Binding an acidic, partly aromatic surface with a nanobody

How does a binder grip a surface where acidic side chains lie among aromatic rings? It must cover nonpolar groups without stranding charges away from water. This is the problem posed by a DUF469 family protein from Pseudomonas. All structures and binding outcomes here are computed predictions, with nothing measured experimentally.

The target sequence: MLSSQIQELGFELNLGFKEDLSDEAIDAFLDAFLAEAMDANGLDYVGGDDFGLVCLANRGSVSEEQRATVEAWLKGRNELTTIEVSPLLDAWYPEKPINPAS

The starting nanobody: QVQLQESGGGLVQAGGSLRLSCAVSGSDFGSLVLGWYRQAPGKQREFVASIFLSGLSKYRDSVKGRFTISRDNAKNTVYLQMNSLKPEDTAVYYCNAEDLRLMRYGNGEDYWGQGTQVTVSS

Here is the predicted structure of the unmutated complex.
């Protein structure tokens, strides 16, 4: 209905796990991530074990506060060697965020 | 229907460079996760590189530092710049596209090109 001027923002994650983690340790990390970082914050995650998109569970945009909360949660973990968190992007129209010539 | 068309493959001497292109049609390019895979004769298809909507990229360890994936959303094209090529990089390279939003609902599809041959001679 009304969607052309309202962005639905999310952000992407790219994670690197420590090399010596067992499959069970990675699965346990993912379970904790989905429960504590996603579900507890009203967020949804789509992707693989180490690469995906975070969006709201319902309609709307992820806020900068939510992005910061997820990043802090990830930085507090011991399973990861790399953590890349993208800026917010329009999950629907992810092209350049600014184009004043339009 | 999403269609992927690779180009830029060929024969090159070890130490050389090639740039692969993949033109994407039939979908909203900016919403796709794009990647490159490769398959050498007698081996399973293996991941090479991927690039997400934000430009975050992931690489197979053996190509890190030598290969660069990039995307040009204005041209609906994803690229793989391959430098310092080695004979073990010889393979058919396939472009891949995924829409993660569709995968959330169990209806996701990934799409593949027909491949382009890269041959690295000593």
């Amino acid at each position: 209905m009304l969607s052309s001027q309202i962005q639905e923002l999310g952000f992407e994650l790219n994670l690197g796990f420590k090399e010596d983690l067992s499959d069970e340790a990675i699965d346990a990390f993912l379970d904790a991530f989905l429960a504590e970082a996603m579900d507890a914050n009203g967020l949804d995650y789509v992707g693989g074990d180490d690469f995906g998109l975070v969006c709201l569970a319902n309609r709307g945009s992820v806020s900068e506060e939510q992005r910061a909360t997820v990043e802090a949660w990830l930085k507090g973990r011991n399973e990861l060697t790399t953590i890349e968190v993208s800026p917010l992007l329009d999950a629907w129209y992810p092209e350049k965020p600014i184009n004043p010539a339009s | 229907q999403v269609q992927l068309q690779e180009s830029g493959g060929g024969l090159v001497q070890a130490g050389g460079s090639l740039r692969l292109s993949c033109a994407v049609s039939g979908s909203d390019f900016g919403s796709l996760v794009l990647g490159w895979y490769r398959q050498a004769p007698g081996k399973q298809r293996e991941f090479v590189a991927s690039i997400f909507l934000s430009g975050l990229s992931k690489y197979r360890d053996s190509v890190k530092g030598r290969f660069t994936i990039s995307r040009d959303n204005a041209k609906n094209t994803v690229y793989l710049q391959m430098n310092s090529l080695k004979p073990e990089d010889t393979a058919v390279y396939y472009c891949n596209a995924e829409d993660l939003r569709l995968m959330r609902y169990g209806n996701g599809e990934d799409y593949w090109g027909q491949g382009t041959q890269v041959t690295v001679s000593s």

Numbering is sequential along each chain, following no antibody scheme. Mutations are always in the binder, and the starting nanobody is the initial running best.

1. Computationally, the binder carrying asparagine in place of Ser31 binds comparably to the running best. This CDR1 serine only grazes target Trp92 and Pro94. Asparagine also brushes Ala91 but gains no firm contact, so serine stays.

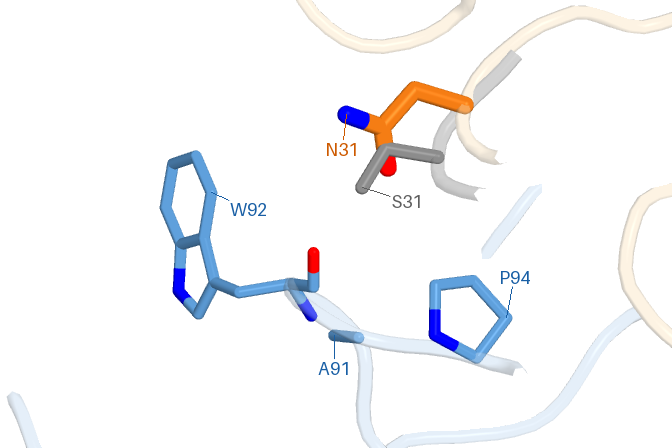
Asparagine in place of Ser31 beside Ala91, Trp92 and Pro94, with the old side chain gray, the new orange and target residues blue. Each close-up shows one of several predicted models, with close polar atoms joined by dashes; the discussion ignores those that don't recur across predictions.

2. With leucine in place of Phe52, the predicted hold is tighter. Both side chains rest on target Glu12 and Phe51 from CDR2, and leucine adds Asn14. A smaller hydrophobe may fit better, although binder Lys58 loses its hydrogen bond to Asn14. This becomes the running best.

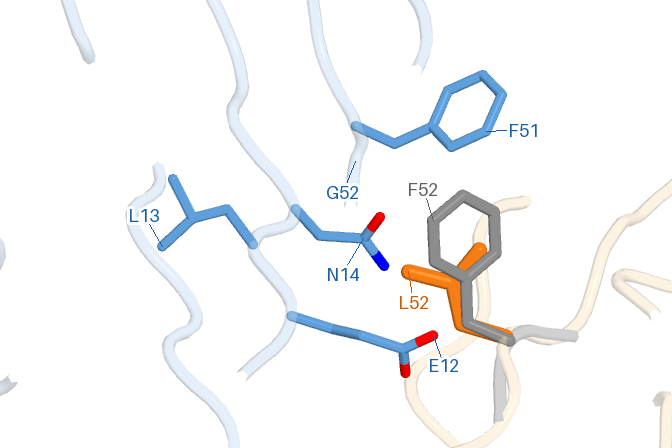
Leucine in place of Phe52, near target Glu12, Asn14 and Phe51.

3. Threonine in place of Asp28 gives a binder modelled to be about as tight as the running best. The CDR1 aspartate only skims target Trp92 and Tyr93, and threonine makes no lasting contact. The position seems peripheral, and aspartate stays.

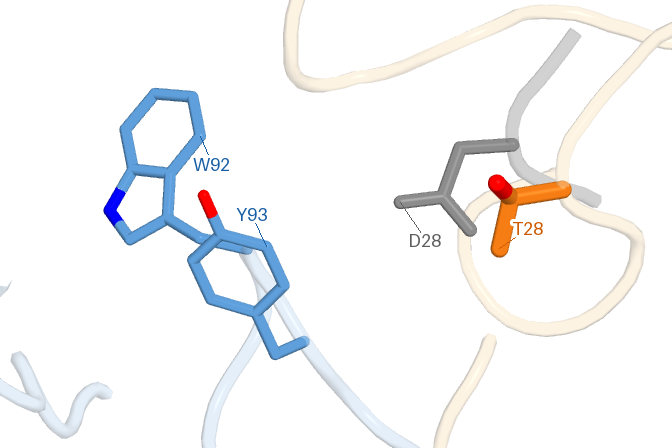
Threonine in place of Asp28, near target Trp92 and Tyr93.

4. Glutamate in place of Leu52 is predicted to be very unfavorable for binding. Leucine lies against target Glu12, Asn14 and Phe51, whereas the variant cannot be placed reliably. Burying a carboxylate beside Glu12 is a plausible cause. Leucine stays.

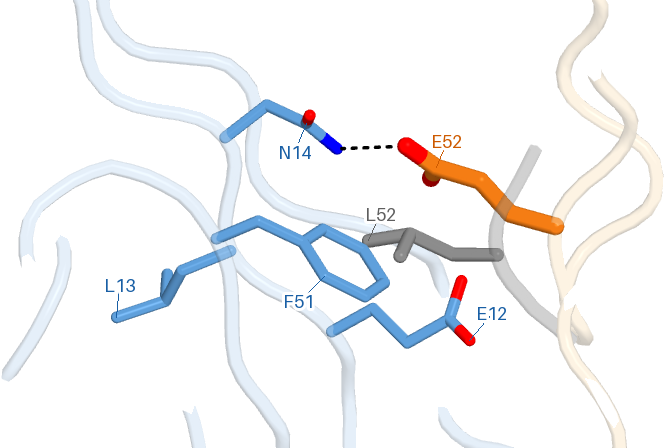
Glutamate in place of Leu52, near target Glu12, Asn14 and Phe51.

5. The binder receives isoleucine in place of Tyr105, with no net effect on predicted binding. Either CDR3 side chain lies against target Trp92, suggesting that this contact needs no aromatic ring. Tyrosine stays.

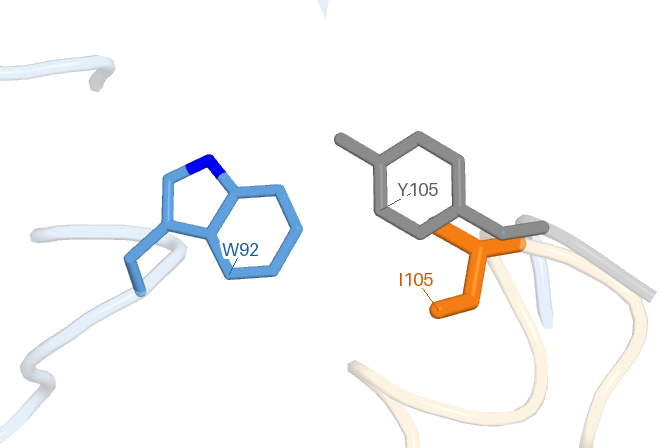
Isoleucine in place of Tyr105, near target Trp92.

6. The variant with arginine in place of Leu52 and isoleucine in place of Lys58 is expected to bind less avidly. Arginine keeps leucine's contacts and hydrogen-bonds to target Asn14. Isoleucine touches Asn14 but cannot reproduce lysine's salt bridge to Asp50 or its hydrogen bond to the Leu15 backbone. Binder Ser57 also loses its backbone bond to Asn14. Either mutation could be responsible, and neither is kept.

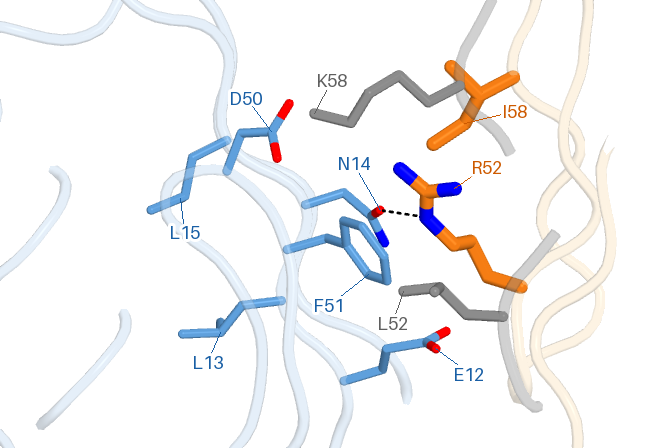
Arginine in place of Leu52 and isoleucine in place of Lys58, near target Glu12, Asn14, Asp50 and Phe51.

7. Computationally, the binder carrying arginine in place of Ser31 and alanine in place of Leu53 compares favorably with the running best. Arginine's long chain settles against target Trp92 and Pro94, where serine had almost no contact. In CDR2, alanine gives up packing against Glu12 but keeps the backbone hydrogen bond to it and still touches Pro94. The comparison cannot divide the credit, and both mutations join the running best.

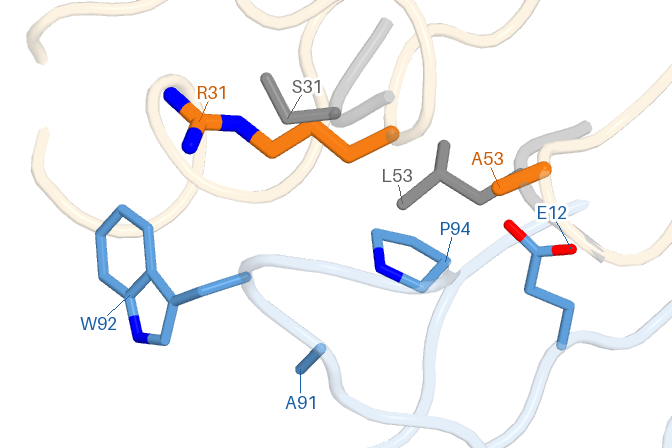
Arginine in place of Ser31 and alanine in place of Leu53, near target Glu12, Trp92 and Pro94.

8. With glutamate in place of Arg101, the predicted hold is much tighter. The CDR3 arginine lies against the target's Leu53, Ala91 and Trp92. Glutamate keeps the last two and hydrogen-bonds to Trp92, while binder Ser50 and Leu56 gain packing. These changes may outweigh the like charge of nearby target Glu8. This becomes the running best.

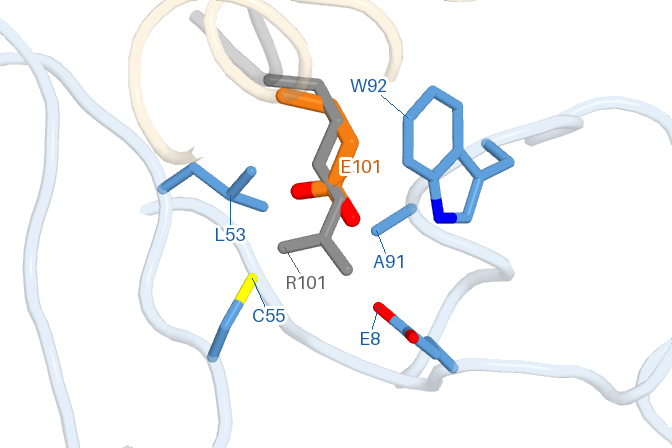
Glutamate in place of Arg101, near target Glu8, Ala91 and Trp92.

9. Asparagine in place of Arg104 gives a binder modelled to be far looser. This CDR3 arginine forms salt bridges with target Glu8 and Asp44, rests on Cys55 and hydrogen-bonds to the backbone of target Leu56. The variant has no dependable binding geometry, probably because short, neutral asparagine lacks both reach and charge. Arginine stays.

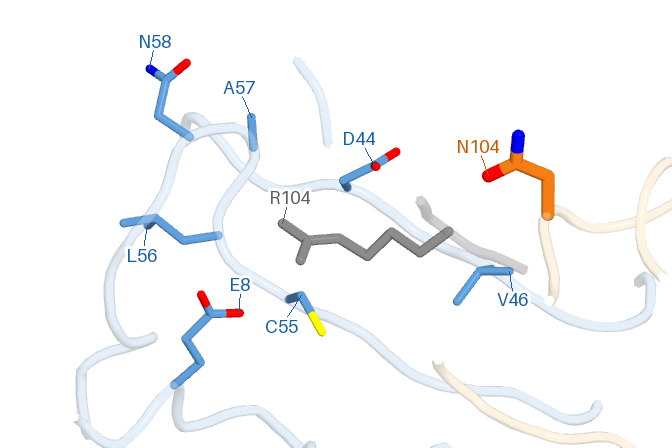
Asparagine in place of Arg104, laid onto the earlier design's pose, near target Glu8, Asp44, Cys55 and Leu56.

10. Proline in place of Leu52 is predicted to be unfavorable for binding. It still touches target Glu12 and Phe51, but binder Ser50 and Leu56 lose packing as other contacts form. Its rigid ring may reshape CDR2. Leucine stays.

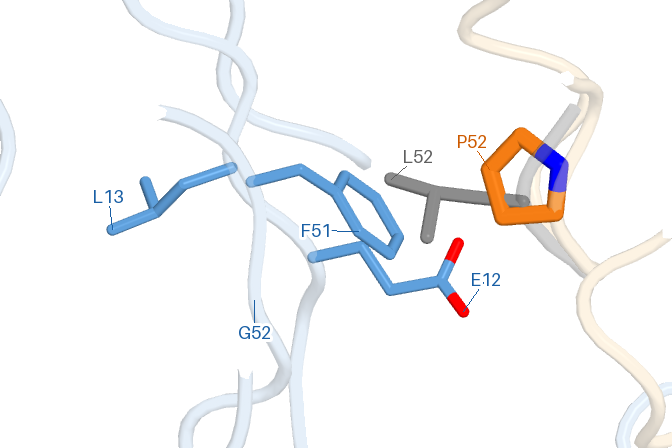
Proline in place of Leu52, near target Glu12 and Phe51.

11. The binder receives lysine in place of Leu52, and predicted binding is severely impaired. Leucine's packing against target Glu12 and Phe51 gives way to an uncertain placement. Both charges have now fared badly here, suggesting that the spot favors a nonpolar group despite the neighboring acid. Leucine stays.

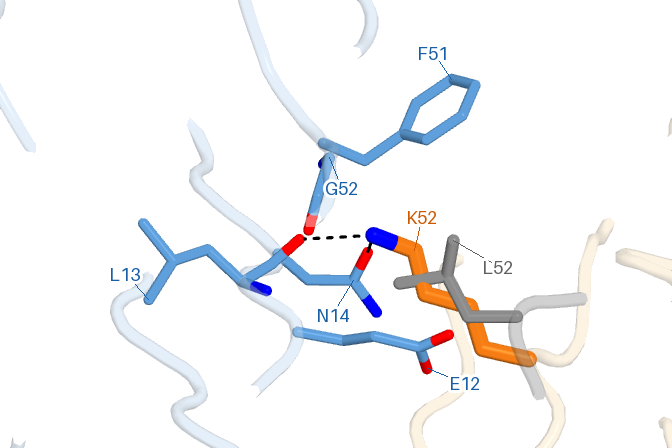
Lysine in place of Leu52, near target Glu12, Asn14 and Phe51.

12. The variant with leucine in place of Ala53 is expected to bind less avidly. Leucine keeps the backbone bond to target Glu12 and adds Leu89 to the Pro94 contact. However, binder Arg31 leaves Pro94, and binder Leu100 leaves target Gly52 and Leu53, perhaps through crowding. This isolated reversal suggests that alanine contributed in variant 7, and it stays.

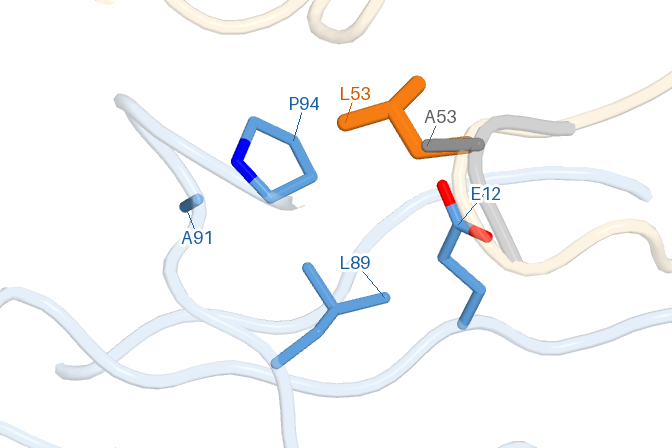
Leucine in place of Ala53, near target Glu12, Leu89 and Pro94.

13. Computationally, the binder carrying isoleucine in place of Leu52 and asparagine in place of Lys58 compares very unfavorably with the running best. No trustworthy complex emerges. Asparagine cannot replace lysine's salt bridge to target Asp50, and isoleucine's branching may fit poorly against Glu12 and Phe51. The effects cannot be separated, and neither mutation is kept.

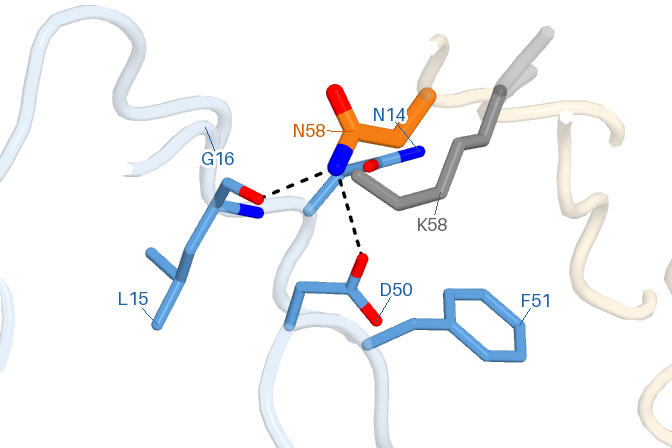
Asparagine in place of Lys58, near target Asn14, Leu15, Asp50 and Phe51.

14. With leucine in place of Gly30, the predicted hold is much looser. Glycine hardly reaches target Pro94, while leucine presses against Pro94 and Glu95. Yet binder Arg31 loses its Pro94 contact and its hydrogen bond to the Trp92 backbone. CDR1 may need glycine's small size or flexibility, so it stays.

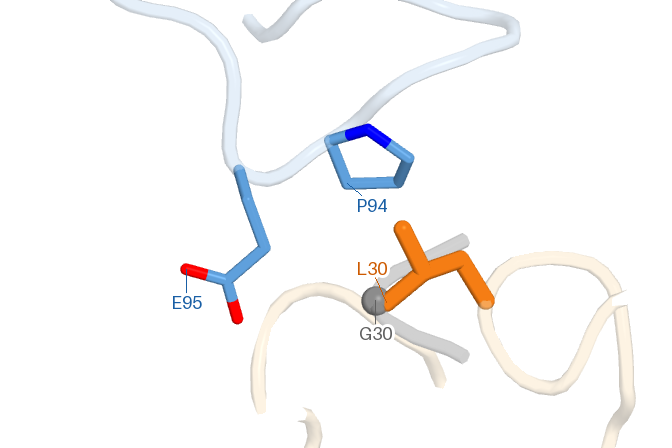
Leucine in place of Gly30, near target Pro94 and Glu95.

15. Threonine in place of Ser57 gives a binder modelled to be about as tight as the running best. Both bond to target Asn14 through the CDR2 backbone, which probably explains the tolerance. Serine stays.

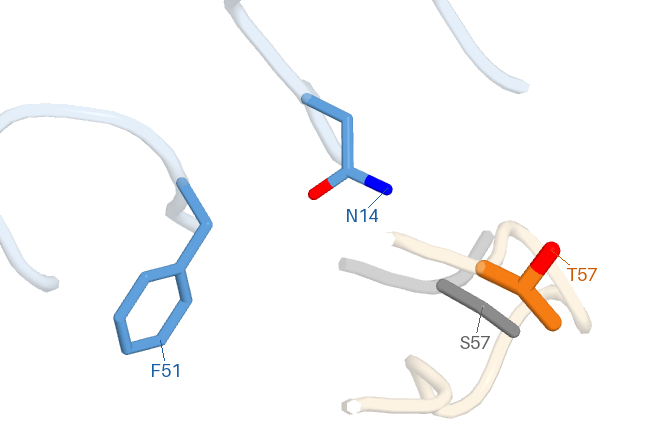
Threonine in place of Ser57, near target Asn14 and Phe51.

16. Phenylalanine in place of Leu52, together with valine in place of Leu56, is predicted to be very unfavorable for binding. The placement becomes unreliable. Phenylalanine already trailed leucine in variant 2, and shorter valine may fail to span target Glu12, Asn14, Glu84 and Ser86 as leucine does. Their shares are unknown, and neither is kept.

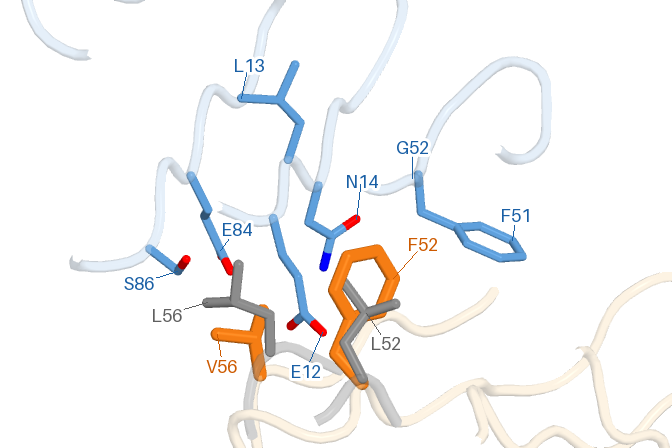
Phenylalanine in place of Leu52 and valine in place of Leu56, near target Glu12, Phe51, Glu84 and Ser86.

The overall best is variant 8, carrying Arg31, Leu52, Ala53 and Glu101. Its interface is confidently modelled, and it is predicted to bind far better than the start.

Its sequence: QVQLQESGGGLVQAGGSLRLSCAVSGSDFGRLVLGWYRQAPGKQREFVASILASGLSKYRDSVKGRFTISRDNAKNTVYLQMNSLKPEDTAVYYCNAEDLELMRYGNGEDYWGQGTQVTVSS

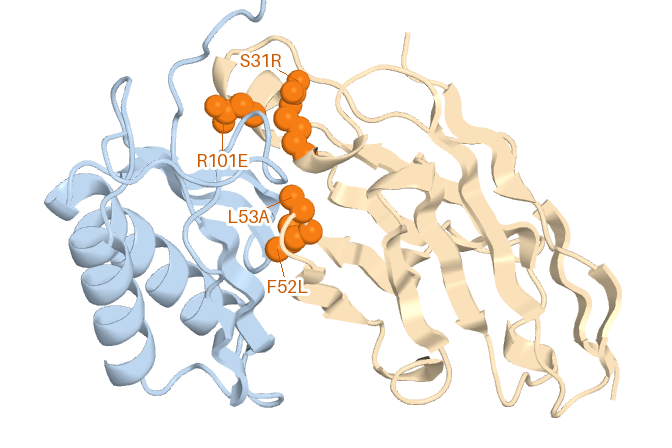
The final complex, with the target pale blue, the binder pale orange and side chains that differ from the start as orange spheres.

What does this target want? Along its strands, the predictions favor CDR2 backbone hydrogen bonds to Glu12 and Asn14, with binder Leu52 against Phe51 and a small alanine at position 53. They favor a long cation at 104, reaching target Glu8 and Asp44. Binder Lys58, paired with Asp50, and binder Leu56 also look worth keeping, although neither was changed alone. Around target Trp92, the favored binder has a hydrogen-bonding glutamate at 101 and arginine at 31, the latter introduced only as part of a pair. Positions 28, 57 and 105 tolerate the replacements tried.

The predictions argue against charge or proline at 52, bulk at 30 or 53, and a short neutral side chain at 104. Even on this acidic surface, they favor positive charge only in particular places.